The starting design was a helical minibinder of 93 residues, set against a glutathione S-transferase domain-containing protein from Gammaproteobacteria.

Target sequence: MAEDAFRARAYIKEGCPFSFKYLVFMAEAKLLDEVEIVRVRDGTREYEATKQELGRHLGKPASFPAVEVEPSRYLTDSDRVIEHFARRHDLRPDDMPVLSLYKATIFPQLLKHHKEKTARQA

Starting binder: SEEEEAEELLARIMAVLSRLLEYVVSSVEELKQFFNLAGAVVVKYMKTPRMRRRFYRFLRRIAREIAPKYGISLEEAMRIFNYYKNKREKLLQ

Predicted starting complex, target first:
């Protein structure tokens, strides 16, 4: 029996393409029931408070997803978090058809629009 | 074989989508993200009318169970899915 086993806590921003990437990976990896999902929504006091708290733990402005993978150890950046769980469970994210599809089609479109908008404003 | 690989892929995809609905989707915005992904799946992986029919049947079944939890009807859920599917198909034409 596992004593005092730590359960990772994943902070997910609603509507965030990076957060959704992580969740698709975890669903395909069958790891969703091994983490606690904490959802935050932009424009709420909870979001601002959570962002400040995570920033203190991360030592930099928080981004989402952010995951407490071990007590007081936080990782951010969706690809880094995915890599952490993939290594721990001997999984290959590149071999995951649903995650690969999301990364190849939906995710780049969102990034392309963001870059084009930012470049025009600069 | 290609048919066996296609059947395994379909089963895997359906299982992933079921897990996303069970564990992840908790708001209308997340349901929209789910259907955006489901639309991409149809366009990329559902290559025959038979595969599409099986996938749509699966999708309608789970949407019937889940959509009321988020304050929308089955018809509303399927309209969201079709919006994203059609948008994707236009991009690939």
């Amino acid at each position: 029996m596992a004593e005092d086993a730590f359960r990772a806590r994943a902070y997910i921003k609603e509507g965030c393409p990076f957060s959704f990437k992580y969740l698709v990976f975890m669903a395909e990896a069958k790891l969703l029931d091994e983490v606690e999902i904490v959802r935050v929504r932009d424009g709420t006091r909870e979001y601002e408070a959570t962002k400040q708290e995570l920033g203190r733990h991360l030592g930099k402005p928080a981004s989402f997803p952010a995951v407490e993978v071990e007590p007081s150890r936080y990782l951010t950046d969706s690809d880094r978090v995915i890599e952490h769980f993939a290594r721990r469970h001997d999984l290959r994210p590149d071999d995951m058809p649903v995650l690969s599809l999301y990364k190849a089609t939906i995710f780049p479109q969102l990034l392309k629009h963001h870059k084009e908008k930012t470049a025009r404003q600069a | 074989s290609e048919e066996e690989e296609a059947e395994e892929l379909l089963a895997r995809i359906m299982a992933v989508l079921s897990r996303l609905l069970e564990y992840v989707v908790s708001s209308v915005e997340e349901l929209k993200q789910f259907f955006n992904l489901a639309g991409a799946v149809v366009v990329k992986y559902m290559k025959t009318p038979r595969m599409r029919r099986r996938f749509y049947r699966f999708l309608r079944r789970i949407a019937r169970e889940i959509a009321p939890k988020y304050g929308i009807s089955l018809e509303e859920a399927m309209r969201i899915f079709n919006y994203y599917k059609n948008k994707r198909e236009k991009l690939l034409q």

The binder met the target mainly through its first two helices. Helix 1 laid L9, I13, V16 and L20 across the target's P97, V98, V24 and A27, while the binder's R12 formed a salt bridge with the target's E28. Around the following loop, binder residues Y23, V24, S26 and E30 converged on R39 in a target strand. Helix 2, from Q33 to Y45, covered a largely hydrophobic surface that included the target's F20, L101, Y102 and I106.

Every structure and effect on binding described here is a model's prediction, presumably a reasonable guess, and none was measured. Each new design was made from the best so far, called the working design, and compared with it.

## Design 1: L91Q

The swap L91Q was predicted to be advantageous. In helix 4, leucine had made no lasting contact with the target, and glutamine only grazed the target's Q109. A polar amide may suit this peripheral site, but so faint a contact hardly explains the gain. Elsewhere, the binder's R19 traded a hydrogen bond to the backbone of target A27 for a salt bridge with target D33. This became the working design.

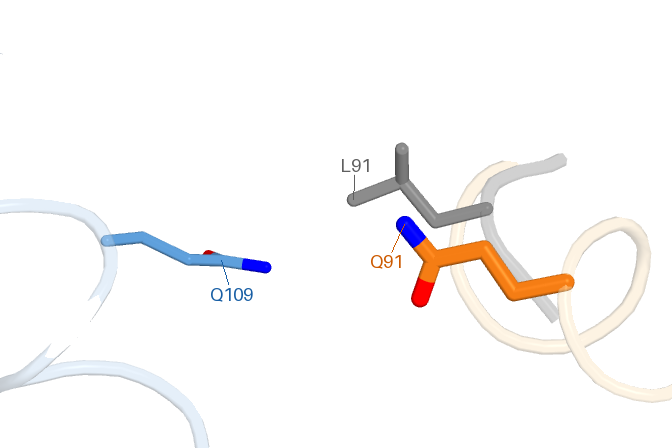
L91Q near the target's Q109, with the old side chain in gray, the new one in orange and the target residue in blue. Dashes in these pictures mark polar contacts in a single prediction; the description keeps to bonds found in a majority of the models.

## Design 2: L9W and L37Y

With L9W and L37Y, predicted affinity decreased sharply. In helix 1, tryptophan kept leucine's contact with target P97 and added V98. In helix 2, L37 had nestled among the target's F20, V98, Y102 and I106. Tyrosine left F20, reached L101 and hydrogen-bonded to the backbone of V98. The larger rings may have crowded the interface, though neither swap was tested alone.

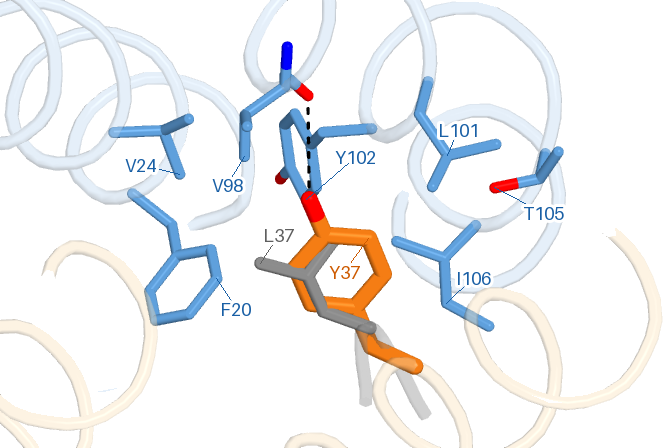
L37Y among target residues including F20, V98, L101, Y102 and I106.

## Design 3: V16F and E30D

V16F and E30D were predicted to be tolerated, with little net change. Phenylalanine in helix 1 retained valine's contacts with the target's A27, E28 and V98 and extended to V24. In helix 2, the shorter aspartate lost the salt bridge to target R39 while staying near the like-charged target E14. A gain and a loss may have cancelled, or both may have been minor. Neither swap was kept.

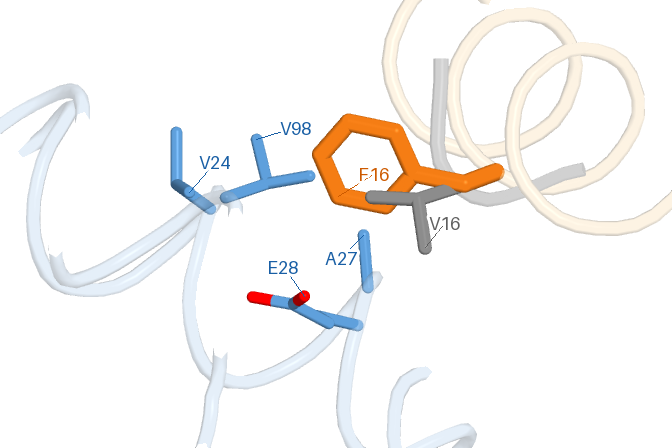
V16F beside the target's V24, A27, E28 and V98.

## Design 4: L20M and E29K

Predicted affinity stayed about level after L20M and E29K. Methionine, flexible and still hydrophobic, preserved helix 1's contacts with target F20 and V24 but lost target L23. At position 29 in helix 2, both glutamate and lysine merely brushed the target's G15, which may explain why reversing the charge had no evident effect. The working design was unchanged.

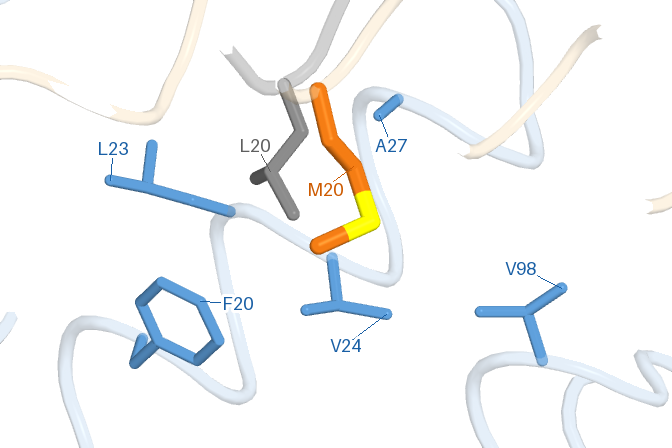
L20M with the target's F20, L23, V24, A27 and V98.

## Design 5: S27K and Y45K

The pair S27K and Y45K came out far behind in the prediction. In the loop, serine had no regular partner, and lysine just reached the target's E14. In helix 2, Y45 had rested against target P97 and L101 and hydrogen-bonded to the backbone of P97; lysine kept only a faint touch on L101. The cost could have come from those lost contacts, from the added positive charges or from both.

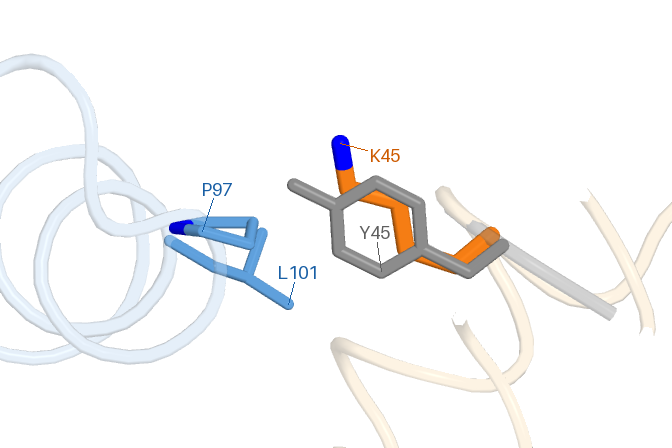
Y45K next to the target's P97 and L101.

## Design 6: E30K

On its own, E30K was predicted to be severely damaging. Glutamate had formed a salt bridge with target R39 and a hydrogen bond to the backbone of target G15, despite lying near the acidic E14. Lysine held no target residue consistently, and the binder moved, losing the backbone hydrogen bond between its Y23 and target R39. Since the design with aspartate had managed without the salt bridge, repulsion between lysine and R39 was the likelier cause.

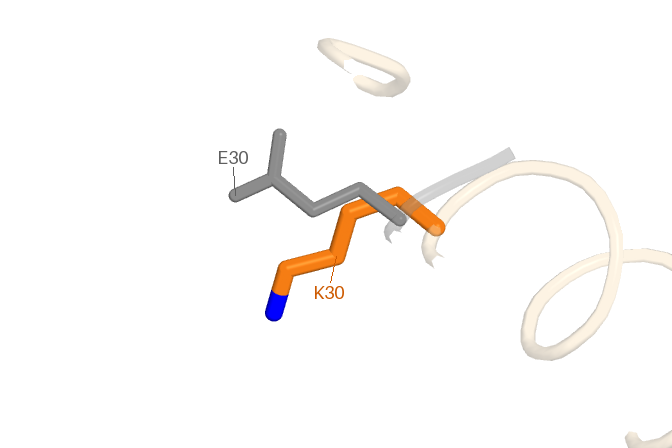
E30K, with the old binder overlaid on the new pose and no target residue near enough to draw.

## Design 7: Y23V and E30L

Y23V together with E30L came out ahead in the prediction. Near the end of helix 1, valine gave up tyrosine's contact with target I37 but kept target L23 and L32 and the backbone hydrogen bond to R39. At position 30, leucine replaced glutamate's polar interactions with nonpolar contact against the target's I12, E14 and R39. An uncharged side chain plausibly fitted well between two opposite charges, repelling neither, although the credit belonged to the pair. Both swaps entered the working design.

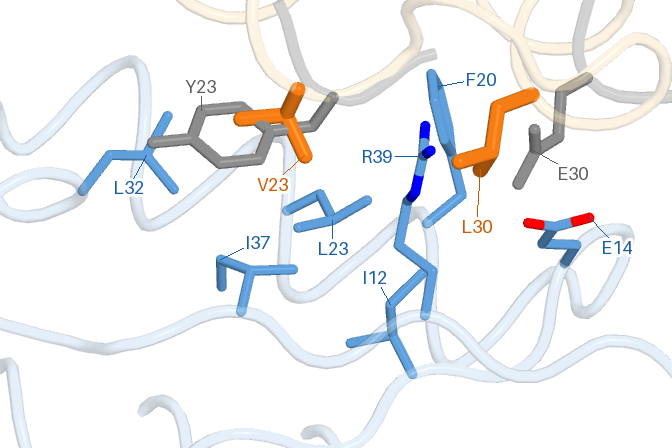
Y23V and E30L with target residues including I12, E14, L23, L32 and R39.

## Design 8: R19G, L20V and L37Q

Combining R19G, L20V and L37Q caused a large decrease in predicted affinity. The binder could not be placed reliably, so only the former contacts offered clues. Glycine removed the side chain that had paired with target D33, and it also tends to weaken helices. Valine shortened a leucine that had touched the target's F20, L23, V24 and A27, and glutamine made the hydrophobic position 37 polar. Any of these could have contributed.

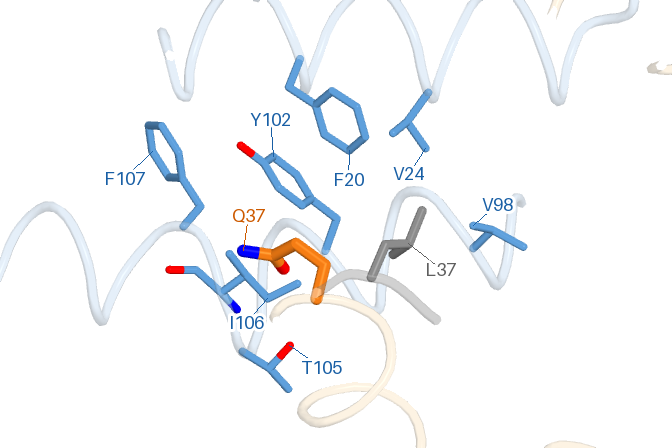
L37Q, overlaid on the earlier design's pose, among target residues including F20, V98, Y102 and I106.

## Design 9: R19N, Q33M and Y45D

Predicted affinity increased with R19N, Q33M and Y45D. In helix 1, asparagine exchanged arginine's salt bridge to target D33 for a hydrogen bond to the backbone of target A27. In helix 2, methionine gave up glutamine's hydrogen bonds to the backbone of target G15 and C16 but stayed against G15 and F20, where a nonpolar chain may have suited the aromatic ring.

Aspartate at 45 lost all of tyrosine's contacts, so these were dispensable here, and their loss alone was a doubtful explanation for design 5. No single swap could be credited, and all three were carried into the working design.

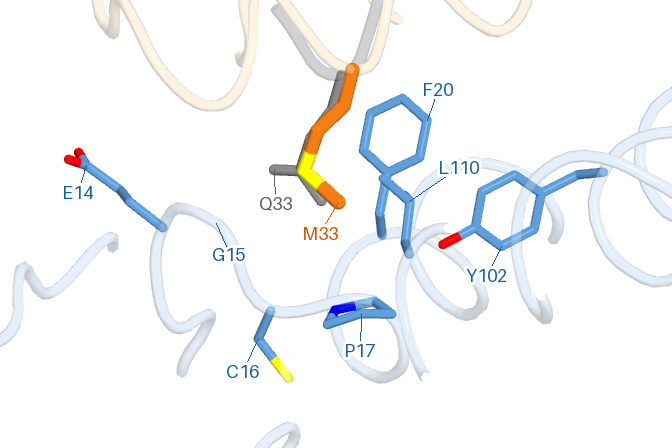
Q33M near target residues including G15, C16, P17 and F20.

## Design 10: E29W

The single swap E29W fell far behind in the prediction. Glutamate, early in helix 2, had by now come to lie against the target's E14, whereas tryptophan reached target F20. The binder's L30 also moved to F20, leaving E14 and R39, and its S27 lost E14. The bulky ring seemed to gain a hydrophobic contact at the expense of its neighbours' positions.

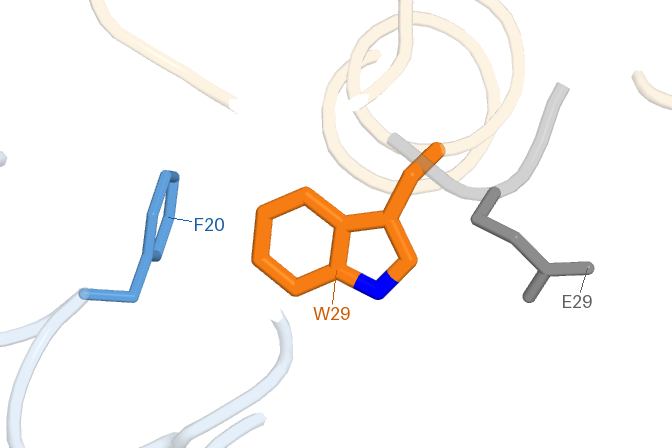
E29W and the target's F20, with the old binder overlaid on the new pose.

## Design 11: A40E

A40E was predicted to be highly damaging. Alanine's methyl group in helix 2 had fitted against the target's L101 and I106. Glutamate touched target H113 instead, and the binder settled differently, with its N19 and V23 losing contacts. The original hydrophobic site probably had neither room for a longer side chain nor a partner for its charge.

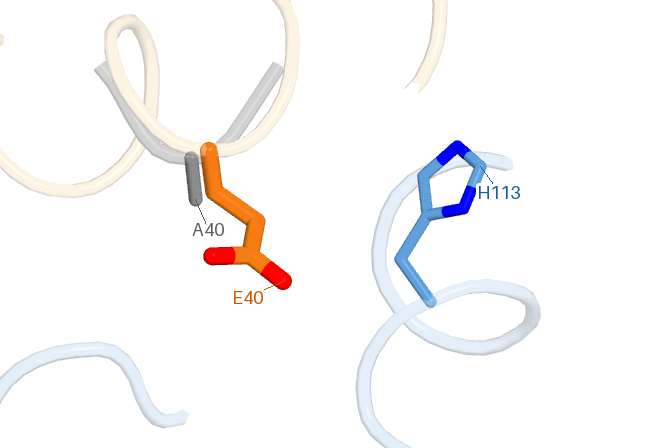
E40 from the A40E swap beside the target's H113, with the old binder overlaid on the new pose.

## Design 12: N36D

Predicted affinity dropped steeply with N36D. Aspartate is nearly the same shape as asparagine and still touched the target's I106 from helix 2. Yet the binder was displaced, and its S26 and S27 lost their hydrogen bonds to target R39 and E14. A negative charge beside a hydrophobic residue may have been costly, though the local contact alone did not account for the result.

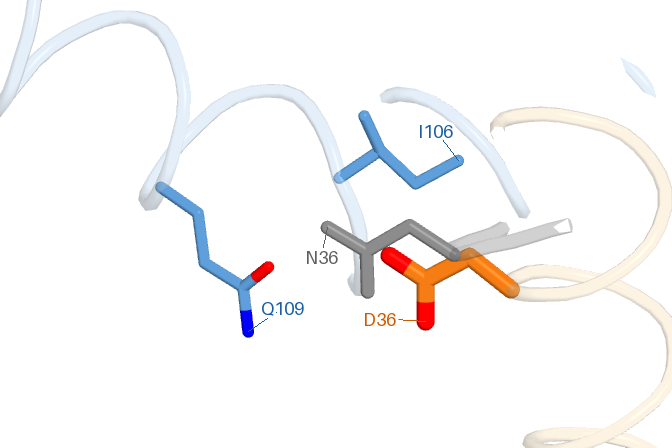
N36D near the target's I106 and Q109, with the old binder overlaid on the new pose.

## Design 13: L20I, E22D and L30V

L20I, E22D and L30V, each conservative in chemistry, together came out well behind in the prediction. Isoleucine retained leucine's contacts and added target F20, while aspartate lost only a marginal touch on target R39. Valine at 30 reached neither E14 nor R39 of the target, and the binder's V23 and S26 lost their hydrogen bonds to R39. This suggested that leucine's length mattered, although that swap was not isolated.

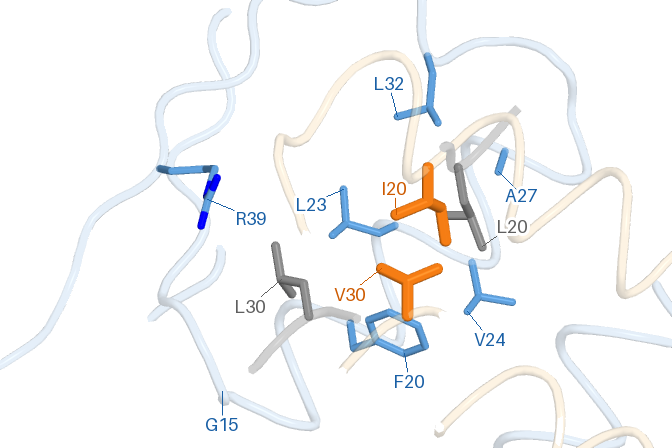
L20I and L30V with target residues including F20, L23, V24, A27 and R39.

## Design 14: E22R, V23E and V41I

The swaps E22R, V23E and V41I were predicted to be strongly damaging. Arginine at 22 found no lasting partner where glutamate had skimmed target R39, and isoleucine at 41 touched target L101 as valine had. Glutamate at 23 kept the backbone hydrogen bond to R39 but exchanged the target's L23 and I37 for L32. Its charge in these hydrophobic surroundings was a plausible culprit, as was arginine's near R39.

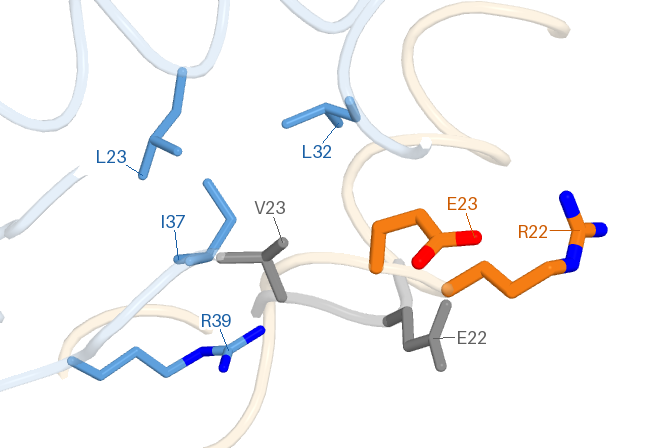
V23E and E22R with the target's L23, L32, I37 and R39.

## Design 15: L37E

L37E alone greatly decreased predicted affinity. Leucine had been lodged among the target's F20, V24, V98 and Y102, and with glutamate no dependable binding arrangement emerged. Burying a carboxylate there would mean shedding water with little compensation. The tyrosine and glutamine designs, though they carried other swaps, were also consistent with a preference for a nonpolar side chain of leucine's size.

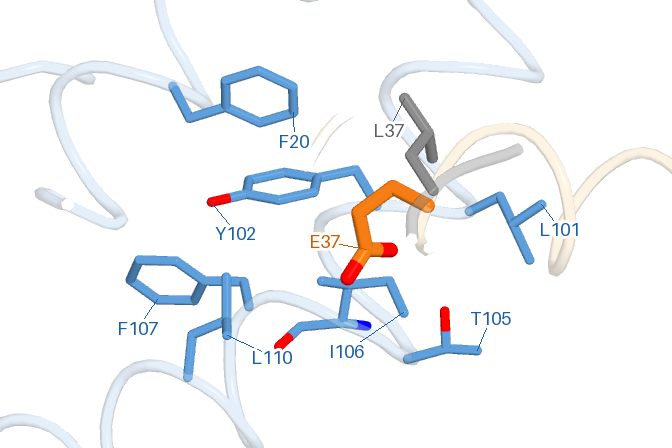
L37E, overlaid on the earlier design's pose, among target residues including F20, L101, Y102 and I106.

## Design 16: L20F, V23T and N36S

A design with L20F, V23T and N36S trailed by a wide margin in the prediction. Its position on the target was too uncertain to read new contacts. Phenylalanine may have been too bulky for leucine's place against target L23, V24 and A27. Threonine added a hydroxyl where valine had met target L23 and I37, and serine shortened the side chain beside target I106. These effects could not be separated.

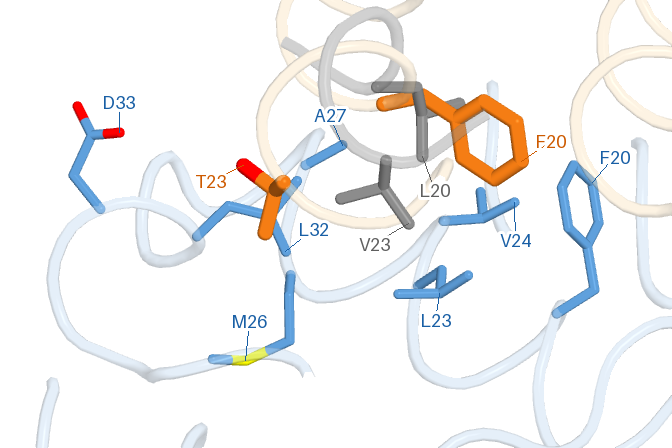
V23T and L20F, overlaid on the earlier design's pose, with target residues including L23, V24, A27 and L32.

## Design 17: K44I and K87Y

K44I with K87Y was predicted to be very damaging. Lysine 44 in helix 2 had leaned against the target's L101, while lysine 87 in helix 4 had no consistent target contact. The variant yielded no trustworthy complex, and the old contacts did little to explain why. Replacing two charged residues with hydrophobic ones might have disturbed the binder itself.

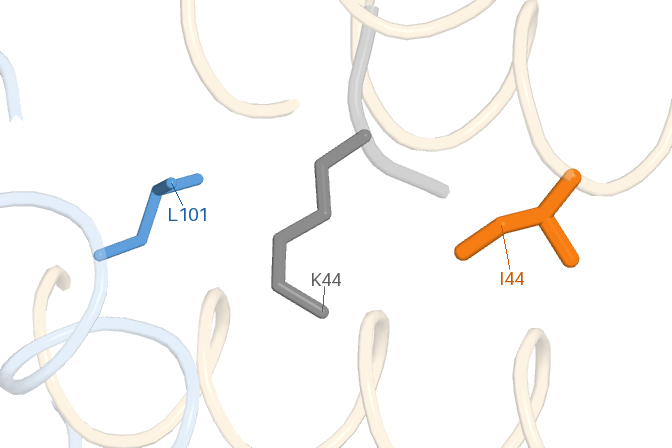
K44I beside the target's L101, overlaid on the earlier design's pose.

## The final design and what the target favors

Design 9 was the best overall, carrying R19N, Y23V, E30L, Q33M, Y45D and L91Q. It came out far ahead of the start in the prediction, and its interface was modelled with confidence.

Final binder: SEEEEAEELLARIMAVLSNLLEVVVSSVELLKMFFNLAGAVVVKDMKTPRMRRRFYRFLRRIAREIAPKYGISLEEAMRIFNYYKNKREKQLQ

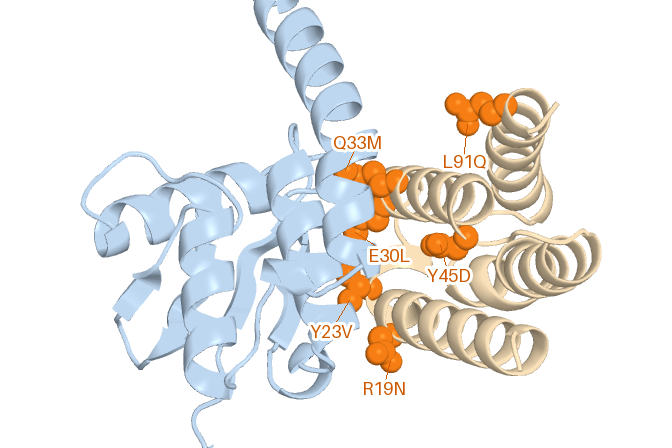
The whole final complex, with the target in pale blue, the binder in pale orange and the side chains that differ from the start as orange spheres.

The predictions favored a hydrophobic core against the target's F20, L23, V24, A27, V98, L101, Y102 and I106. In helix 1, the binder supplied V16, L20 and V23, with some latitude for phenylalanine at 16 and methionine at 20. In helix 2, it supplied M33, L37 and V41, a small alanine at 40 and a neutral asparagine at 36, with K44 alongside.

Near the target's E14 and R39, the predictions favored an uncharged side chain with leucine's reach at binder position 30. Hydrogen bonds completed the interface, from the binder's V23 and S26 to R39, from S27 to E14, and from N19 to the backbone of target A27. Glutamine was preferred to leucine at the outlying position 91.

The clearest things to avoid, each predicted to be damaging alone, were acidic residues at binder positions 36, 37 and 40, lysine at 30 and tryptophan at 29. Combined swaps also cautioned, less certainly, against polar side chains at 23, a shorter one at 30 and aromatic rings at 20 or 37.